Q: How does an antibody hold a surface where greasy and aromatic side chains sit among acidic and polar ones? Oily contacts want close, water-free packing, while charged and polar groups lose out if they are buried without a partner. The target is a STAS/SEC14 domain-containing protein from Adhaeribacter, and the binder is an antibody Fv. Each chain is numbered sequentially from its first residue.
Target sequence: MILPETPDFFQIAYDTQTQIAELHWDRYTGSETFRDNYRMLAQFMKSHHLNCALINVRERGEVPYSDQAWLCQEVFPELITQTRKTVKLAYVINEIHFYALQSESPSGQMETYGDLLKMRFFLDEAAARQWLKAI
Starting heavy and light chains: VH: EVQLVESGGGLVQPGGSLRLSCAASGLFFGINIERWVRQAPGKGLEWVSLIEDNGKTYYADSVKGRFIISRHNSKNILYLQMNSLRAEDTAVYFCARFDVFEMRRVWGQGTAVTVSA VL: DIQLTQSPSFLSASVGDRVTITCRASQGIGNYLAWYQQKPGRAPKLLIYAADYLESGVPSRFSGSGSGTVFTLTISSLQPEDFATYYCQQKYEFPLTFGQGTKLEIK

Predicted structure:
Amino acid sequence: MILPETPDFFQIAYDTQTQIAELHWDRYTGSETFRDNYRMLAQFMKSHHLNCALINVRERGEVPYSDQAWLCQEVFPELITQTRKTVKLAYVINEIHFYALQSESPSGQMETYGDLLKMRFFLDEAAARQWLKAI
Amino acid sequence: EVQLVESGGGLVQPGGSLRLSCAASGLFFGINIERWVRQAPGKGLEWVSLIEDNGKTYYADSVKGRFIISRHNSKNILYLQMNSLRAEDTAVYFCARFDVFEMRRVWGQGTAVTVSA
Amino acid sequence: DIQLTQSPSFLSASVGDRVTITCRASQGIGNYLAWYQQKPGRAPKLLIYAADYLESGVPSRFSGSGSGTVFTLTISSLQPEDFATYYCQQKYEFPLTFGQGTKLEIK
Repeated sequence: MILPETPDFFQIAYDTQTQIAELHWDRYTGSETFRDNYRMLAQFMKSHHLNCALINVRERGEVPYSDQAWLCQEVFPELITQTRKTVKLAYVINEIHFYALQSESPSGQMETYGDLLKMRFFLDEAAARQWLKAI
Repeated sequence: EVQLVESGGGLVQPGGSLRLSCAASGLFFGINIERWVRQAPGKGLEWVSLIEDNGKTYYADSVKGRFIISRHNSKNILYLQMNSLRAEDTAVYFCARFDVFEMRRVWGQGTAVTVSA
Repeated sequence: DIQLTQSPSFLSASVGDRVTITCRASQGIGNYLAWYQQKPGRAPKLLIYAADYLESGVPSRFSGSGSGTVFTLTISSLQPEDFATYYCQQKYEFPLTFGQGTKLEIK
């Protein structure tokens, strides 16, 4: 497992056997840090040739819309262009967020940027890892 | 703050067509799930159609094959193409959007469609 | 298609009353049930999702319960602004059907 140096509330690692980047993010500390953290994730995935990430934000809290828009406009396209494989992002979220999504999207899985990026939301990391390992 | 505004309603003869639009007053840059719900005069709510961010669509049996939900490439405008209209399609049509990351739900105020000879 | 039957269809109550509206599904739908409030001439407003989760900004006097085939919406202390029509909607399978509605009037 290789870890870059990060604050205690934001940690990135990867498992060399599964080839999954695993990100733990325990709080939101402002827009500049939010964007730096996602750029660090993108660079980490590029450097290790990864196309799969588990993003645990169960404890992070709310993020301003402008940061969410930036993520969709800047980070996701970068992840797509830095690999030939489909990008898979498994978000681990709290129950309130999960059931709000369930109420709006009965199909459960989202594909965006055509089928170049797949995203799915989970209550726990074990289910998220299982989905990421599937072809 | 984002608002949704429906347009394109009006009076049309049976067998005719209309295209409803639902325009966002701000820019949405997130991942969205969008839908149409209708309400006939003096009646309850009826789900009509839904489109997921990846473009997958779903329809009520009463409109399947006649109505087409779609959106502009910019994702700022949701459409409902209504073909082969019938008197029972007379209703106020509401659009709604859910932003996946913000968990924000936004509704329009509706546009009226009347199908009458 | 899954049919939802609300009871009562019409309810008259006083400010301060505890009121309960029931929604019965024609088959099991787990917790895939939402409740909406609609005032005349306005768009519906979501109150409850996933049977018992309160939507942000909705007053805590509203609560939901139930699973499977029978669900309830409860208003613990009725306020004047709660005069409206209430709908349940199932999210279990397409088409995403609504109940017929319950009109709540204040005595």

A: One caution first: every structure and every verdict here comes from a structure prediction model's view of the interface, not from a bench experiment. Each round is compared with the baseline, the best design so far.

Q: The first round makes one change, light Tyr49 to Lys. Tyr49 is a framework residue whose side chain hydrogen-bonds to the backbone of target Ile96 and lies against Tyr99, Ala100 and Ser103. Does a positive charge serve better?

A: Predicted affinity decreases, so Tyr49 stays. The pose shifts, and Lys49 forms a salt bridge with target Glu62 but keeps none of the tyrosine's contacts. Probably one new charge pair does not repay the loss of an aromatic ring that also hydrogen-bonds.

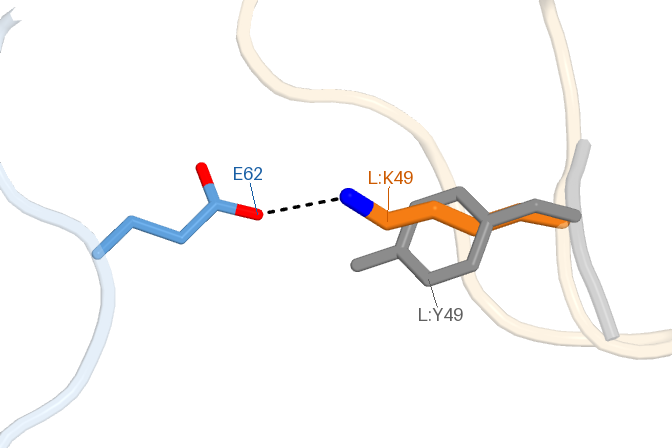
Light Tyr49 to Lys near target Glu62, with the old side chain in gray, the new one in orange and the target in blue. Here and below, any dashes link polar atoms that lie close in one sampled model; some don't hold up in repeat predictions, and the text doesn't count them.

Q: Next is light Tyr32 to Arg, in CDR-L1. Tyr32 rests against target Gln102.

A: This change outperforms the baseline in silico and is carried forward. Arg32 keeps the contact with Gln102 and adds a hydrogen bond to the backbone of Pro106. A long, polar side chain plausibly suits this polar edge better than a tyrosine that was only packing.

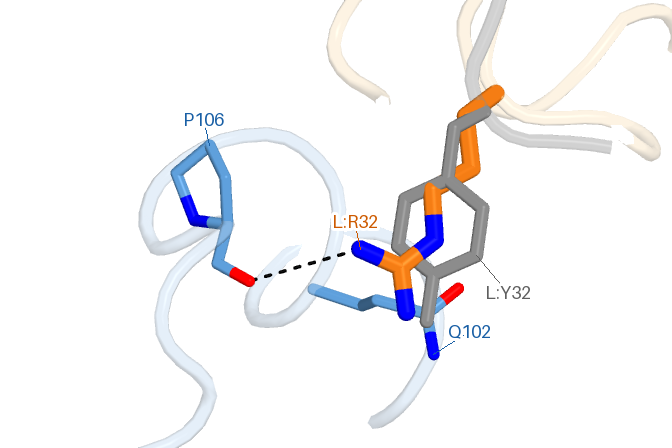
Light Tyr32 to Arg beside target Gln102 and Pro106.

Q: Now four changes arrive together. Heavy Phe29 to Ser is in CDR-H1, where Phe29 touches target Gln73. Heavy Phe98 to Tyr and Glu102 to Val are in CDR-H3; Phe98 contacts Leu101 and Glu104, and Glu102 lies on Tyr65. Light Glu93 to Ser is in CDR-L3, where Glu93 has no steady target contact.

A: The set is favored by the calculation, and all four become part of the baseline. Ser29 now meets Gln68, Tyr98 keeps both of its predecessor's contacts, and Val102 touches Gln68 as well as Tyr65. Ser93 still touches nothing. Swapping a charged side chain for an oily one against Tyr65 may help, but the round cannot say which change matters.

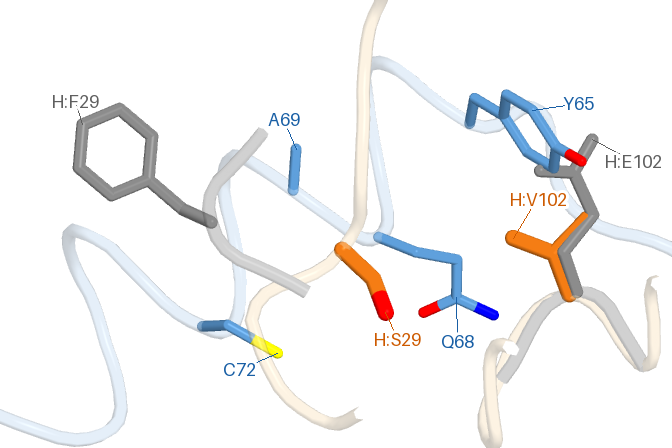
Heavy Phe29 to Ser and Glu102 to Val near target Tyr65, Gln68, Ala69 and Cys72.

Q: The next round combines heavy Glu52 to Leu, light Asn31 to Glu and light Tyr49 to Ile. Glu52, in CDR-H2, hydrogen-bonds to target Ser107; Asn31 only grazes Tyr99 and Gln102; Tyr49 still holds the Ile96 backbone and lies on Tyr99 and Ala100.

A: The combination is predicted to be strongly damaging, and the baseline stands. Leu52 has only a slight contact with Ser105, Glu31 has no steady one, and Ile49 keeps Ala100 alone. Two hydrogen bonds disappear, and neither leucine nor isoleucine has a polar side chain to replace them. The blame cannot be divided among the three.

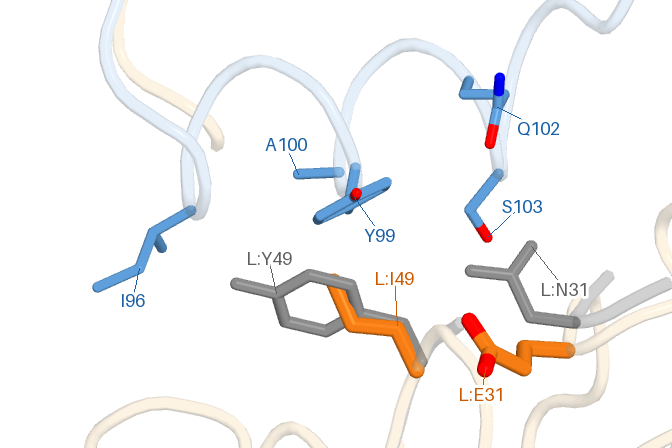
Light Tyr49 to Ile and Asn31 to Glu near target Ile96, Tyr99, Ala100, Gln102 and Ser103.

Q: Position 49 returns as light Tyr49 to Leu, with heavy Ser29 to Gly and heavy Met103 to Asp. Ser29 touches target Gln68, Met103 sits against Ile96 and His97, and Tyr49 makes the contacts just described.

A: By the model, this version is much less likely to bind, so none of it is kept. Leu49 reaches Ala100 and Ser103 but loses the Ile96 hydrogen bond and Tyr99. Gly29 and Asp103 make only faint contacts, with Cys72 and His97 respectively. Less side-chain contact at all three positions fits the result, though their shares are unknown.

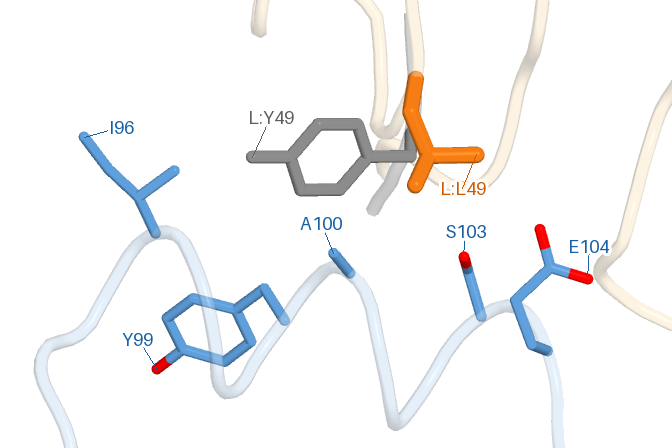
Light Tyr49 to Leu near target Ile96, Tyr99, Ala100, Ser103 and Glu104.

Q: What about light Tyr49 to Asn alone? Asparagine is polar, so could it replace the tyrosine's hydrogen bond to Ile96?

A: It underperforms badly in silico, and Tyr49 remains. Asn49 merely skims Ala100 and Ser103, with no hydrogen bond to the target. It is polar but small and lacks the ring, which probably leaves too little to hold this spot.

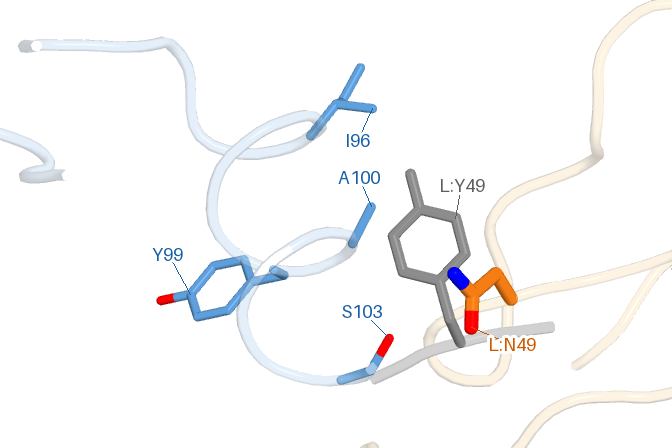
Light Tyr49 to Asn near target Ile96, Tyr99, Ala100 and Ser103.

Q: The heavy chain takes three changes: Phe28 to Met, Tyr98 to His and Val100 to Thr. Phe28 lightly meets target Ala69. Tyr98 contacts Leu101 and Glu104. Val100 lies on Leu101 and Phe121, while its backbone hydrogen-bonds to His97.

A: Predicted affinity drops sharply, and the baseline is unchanged. Met28 gains a backbone hydrogen bond to Tyr65, and His98 keeps both old contacts. Thr100 touches Leu101 and Met110 but loses Phe121 and the backbone bond to His97. A more polar side chain in an oily spot is a likely weakness, though not an isolated one.

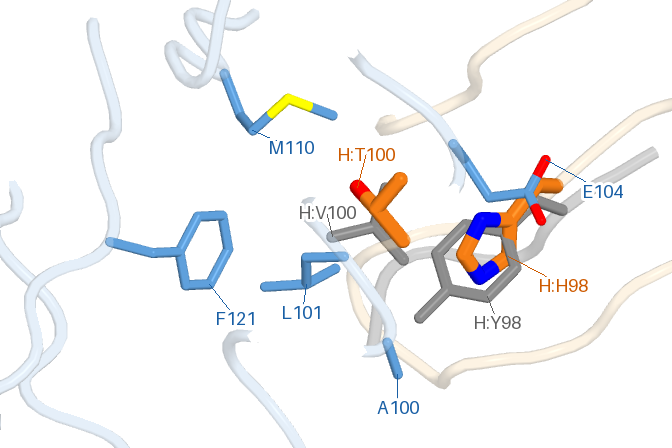
Heavy Val100 to Thr and Tyr98 to His near target Ala100, Leu101, Glu104, Met110 and Phe121.

Q: Position 100 is changed again, now heavy Val100 to Ile, alongside heavy Met103 to Asn and light Lys91 to His. Met103 sits on target Ile96 and His97. Lys91, in CDR-L3, packs against Ser103 and hydrogen-bonds to both its side chain and its backbone.

A: The trio is predicted to be advantageous and becomes the new baseline. Ile100 keeps the backbone bond to His97 and reaches Met110 as well as Leu101 and Phe121. Asn103 retains His97, while His91 retains packing on Ser103 but not the hydrogen bonds. The bulkier oily side chain at 100 is a plausible contributor; the round does not separate it from the others.

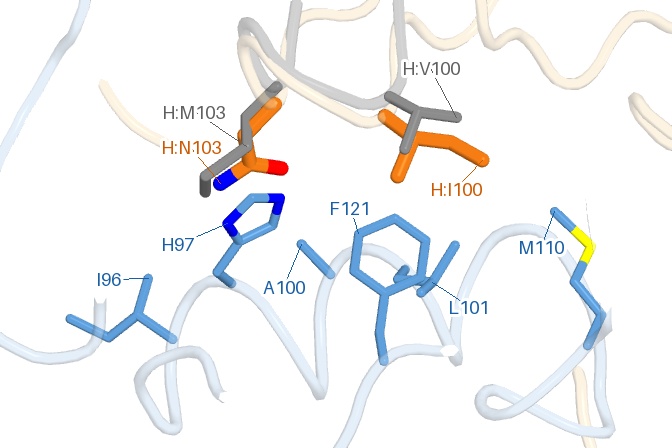
Heavy Val100 to Ile and Met103 to Asn near target Ile96, His97, Ala100, Leu101, Met110 and Phe121.

Q: Four heavy-chain changes follow: Phe28 to Arg, Ile33 to Leu, Arg35 to Tyr and Leu50 to Met. Phe28 grazes target Tyr65 and Ala69, Ile33 lies on Glu104 and Met110, Arg35 forms a salt bridge with Glu104, and Leu50 lightly meets Glu104.

A: The set is strongly disfavored by the calculation and is dropped. Leu33 and Met50 keep their predecessors' contacts, and Arg28 brushes Gln73. Tyr35 still hydrogen-bonds to Glu104, but it carries no positive charge to pair with that acid. This is a reasonable suspect, though heavy Leu27 also loses its contacts with Tyr65, Ser66 and Ala69.

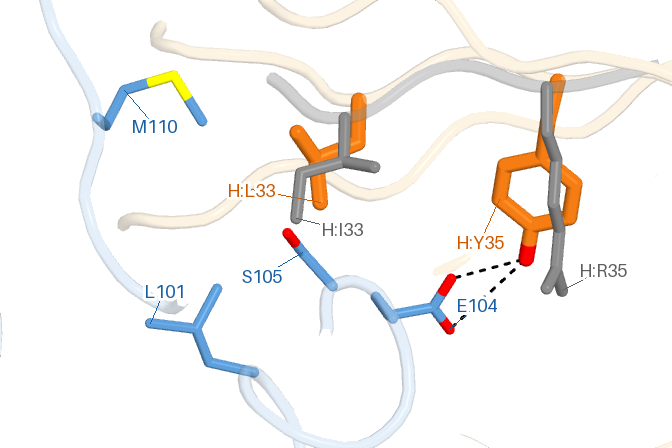
Heavy Ile33 to Leu and Arg35 to Tyr near target Leu101, Glu104, Ser105 and Met110.

Q: The next four are heavy Leu27 to Met, heavy Tyr98 to His, heavy Asn103 to Ser and light Arg32 to Gln. Leu27 touches target Tyr65, Ser66 and Ala69; Tyr98 meets Leu101 and Glu104; Asn103 lies on His97; Arg32 hydrogen-bonds to Gln102 and the Pro106 backbone.

A: This group is far less likely to bind, by the model, and the baseline holds. Met27 keeps all three contacts and adds a backbone hydrogen bond to Tyr65, and His98 keeps both of its own. Ser103 loses His97, and Gln32 loses both hydrogen bonds. Shorter side chains at 103 and 32 may explain part of the fall, but the changes remain entangled.

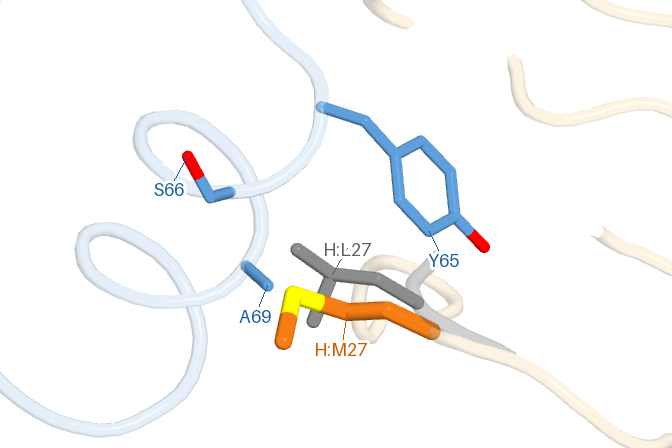
Heavy Leu27 to Met near target Tyr65, Ser66 and Ala69.

Q: Then come heavy Gly30 to Asn, Ile33 to Ala, Tyr98 to Asn and Ile100 to Val. Gly30 barely reaches target Cys72 and Tyr113. Ile33 covers Glu104 and Met110, Tyr98 covers Leu101 and Glu104, and Ile100 covers Leu101, Met110 and Phe121, with its backbone bonded to His97.

A: Predicted affinity collapses, and nothing is carried forward. The model does not settle on a trustworthy placement, so there are no new contacts to describe. Three of the changes shrink side chains that were covering the target, which probably weakens the packing, but no single one can be blamed.

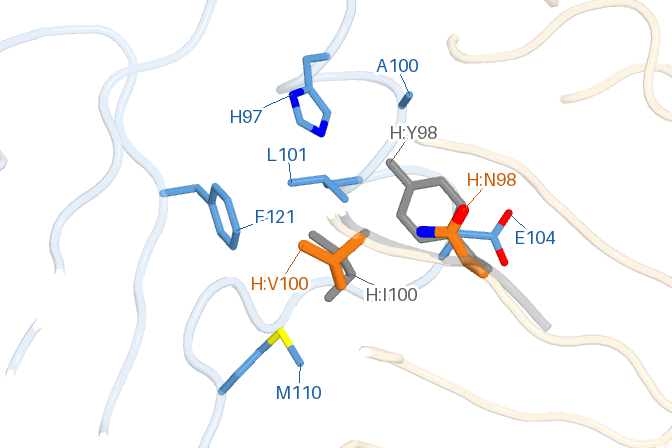
Heavy Ile100 to Val and Tyr98 to Asn near target His97, Ala100, Leu101, Glu104, Met110 and Phe121.

Q: Another four: heavy Asn54 to Phe, Asp99 to Gly and Val102 to Ile, with light Phe94 to Pro. Asn54 packs against target Glu111 and hydrogen-bonds to its backbone, Asp99 just meets Tyr65, Val102 touches Tyr65 and Gln68, and Phe94 rests on Pro106.

A: It falls far short of the baseline in silico, which therefore stays. Phe54 moves to Thr112 and Tyr113 and cannot replace asparagine's side-chain hydrogen bond. Ile102 and Pro94 keep the old contacts, while Gly99 has none that is steady. The lost polar contact at 54 is one candidate cause among four changes.

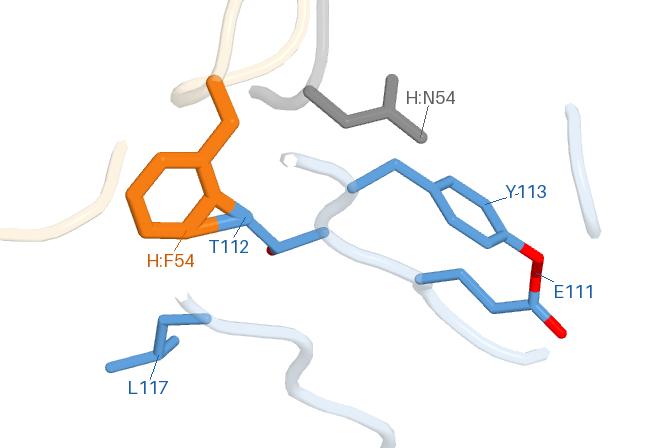
Heavy Asn54 to Phe near target Glu111, Thr112, Tyr113 and Leu117.

Q: Light Asp52 to Ser, in CDR-L2, is tried alone. Asp52 has no steady contact with the target.

A: It is predicted to be tolerated, with essentially no difference, and Asp52 is kept. Ser52 does not touch the target either, so a neutral result is unsurprising.

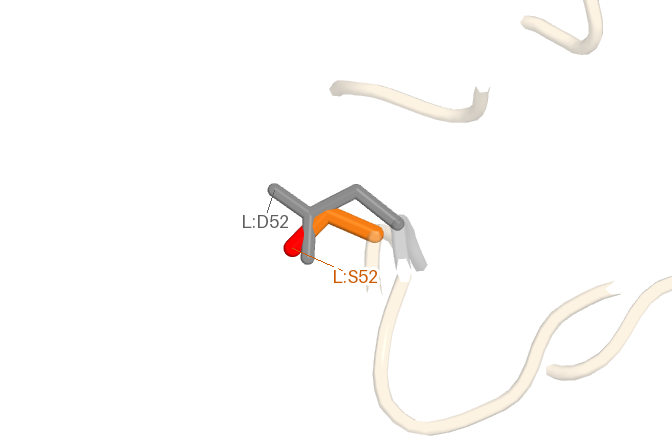
Light Asp52 to Ser, with no target residue close enough to be drawn.

Q: Nearby, light Tyr53 to Ala is also a single change. Tyr53 packs against target Ile96 and Tyr99.

A: The model disfavors it, and Tyr53 stays. Ala53 has no steady target contact, so the likely cost is the loss of the aromatic side chain's packing.

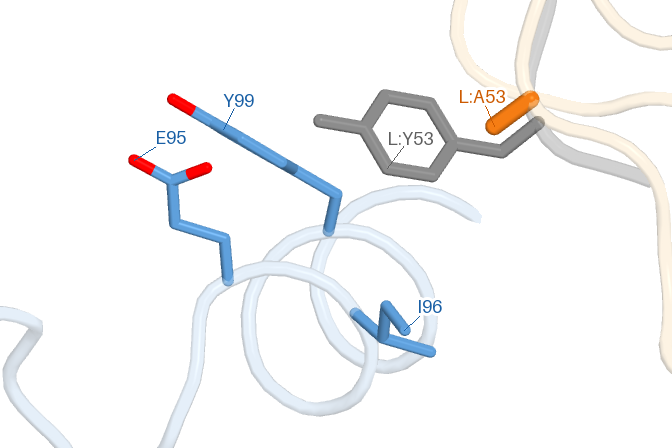
Light Tyr53 to Ala near target Glu95, Ile96 and Tyr99.

Q: Heavy Asn103 to Met, alone, restores an earlier residue in the newer baseline. Asn103 lies against target His97.

A: Predicted affinity decreases, so asparagine is retained. Met103 touches Ile96 as well as His97, so its own contacts do not explain the result. Leu27 and Phe101 lose some of theirs elsewhere, which may matter.

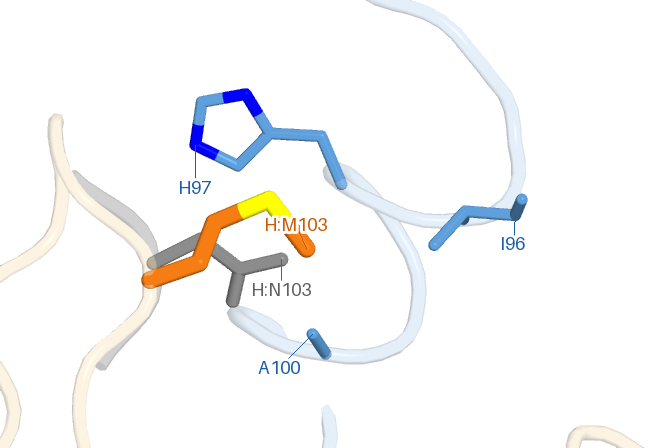
Heavy Asn103 to Met near target Ile96, His97 and Ala100.

Q: Which design is the overall best?

A: It is the baseline set by the round with heavy Ile100, heavy Asn103 and light His91, which also carries the earlier gains. The model strongly prefers it to the starting design.
Final heavy and light chains: VH: EVQLVESGGGLVQPGGSLRLSCAASGLFSGINIERWVRQAPGKGLEWVSLIEDNGKTYYADSVKGRFIISRHNSKNILYLQMNSLRAEDTAVYFCARYDIFVNRRVWGQGTAVTVSA VL: DIQLTQSPSFLSASVGDRVTITCRASQGIGNRLAWYQQKPGRAPKLLIYAADYLESGVPSRFSGSGSGTVFTLTISSLQPEDFATYYCQQHYSFPLTFGQGTKLEIK

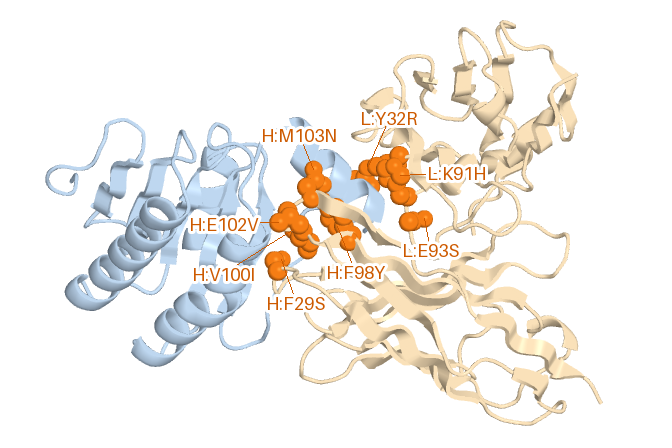
The whole final complex, with the target in pale blue, the binder in pale orange and the side chains that differ from the start as orange spheres.

Q: What does this target want from a binder?

A: The predictions speak most clearly for the light chain. Position 49 favors tyrosine, which joins aromatic packing to a hydrogen bond with the Ile96 backbone; Lys and Asn each fail alone, and Ile and Leu appear only in losing groups. Position 53 also favors tyrosine over alanine. Position 32 favors arginine over tyrosine, with hydrogen bonds at Gln102 and Pro106. Position 52 looks free to vary.

On the heavy chain, position 103 favors asparagine over methionine in the final setting, for reasons the contacts leave unclear. Other lessons are more tentative because the changes came in groups. Position 100 seems to want a bulky oily side chain, ideally isoleucine, against Leu101, Met110 and Phe121. Tyr98 sits in the best design, while His and Asn there appear only in losing sets. Keeping Arg35 opposite Glu104 and Asn54 at the Glu111 backbone looks prudent.

What the predictions advise against is trading a side chain that both packs and hydrogen-bonds for one that does only half the job, or trimming the oily contacts. More contact is not a guarantee either, as Met103 shows.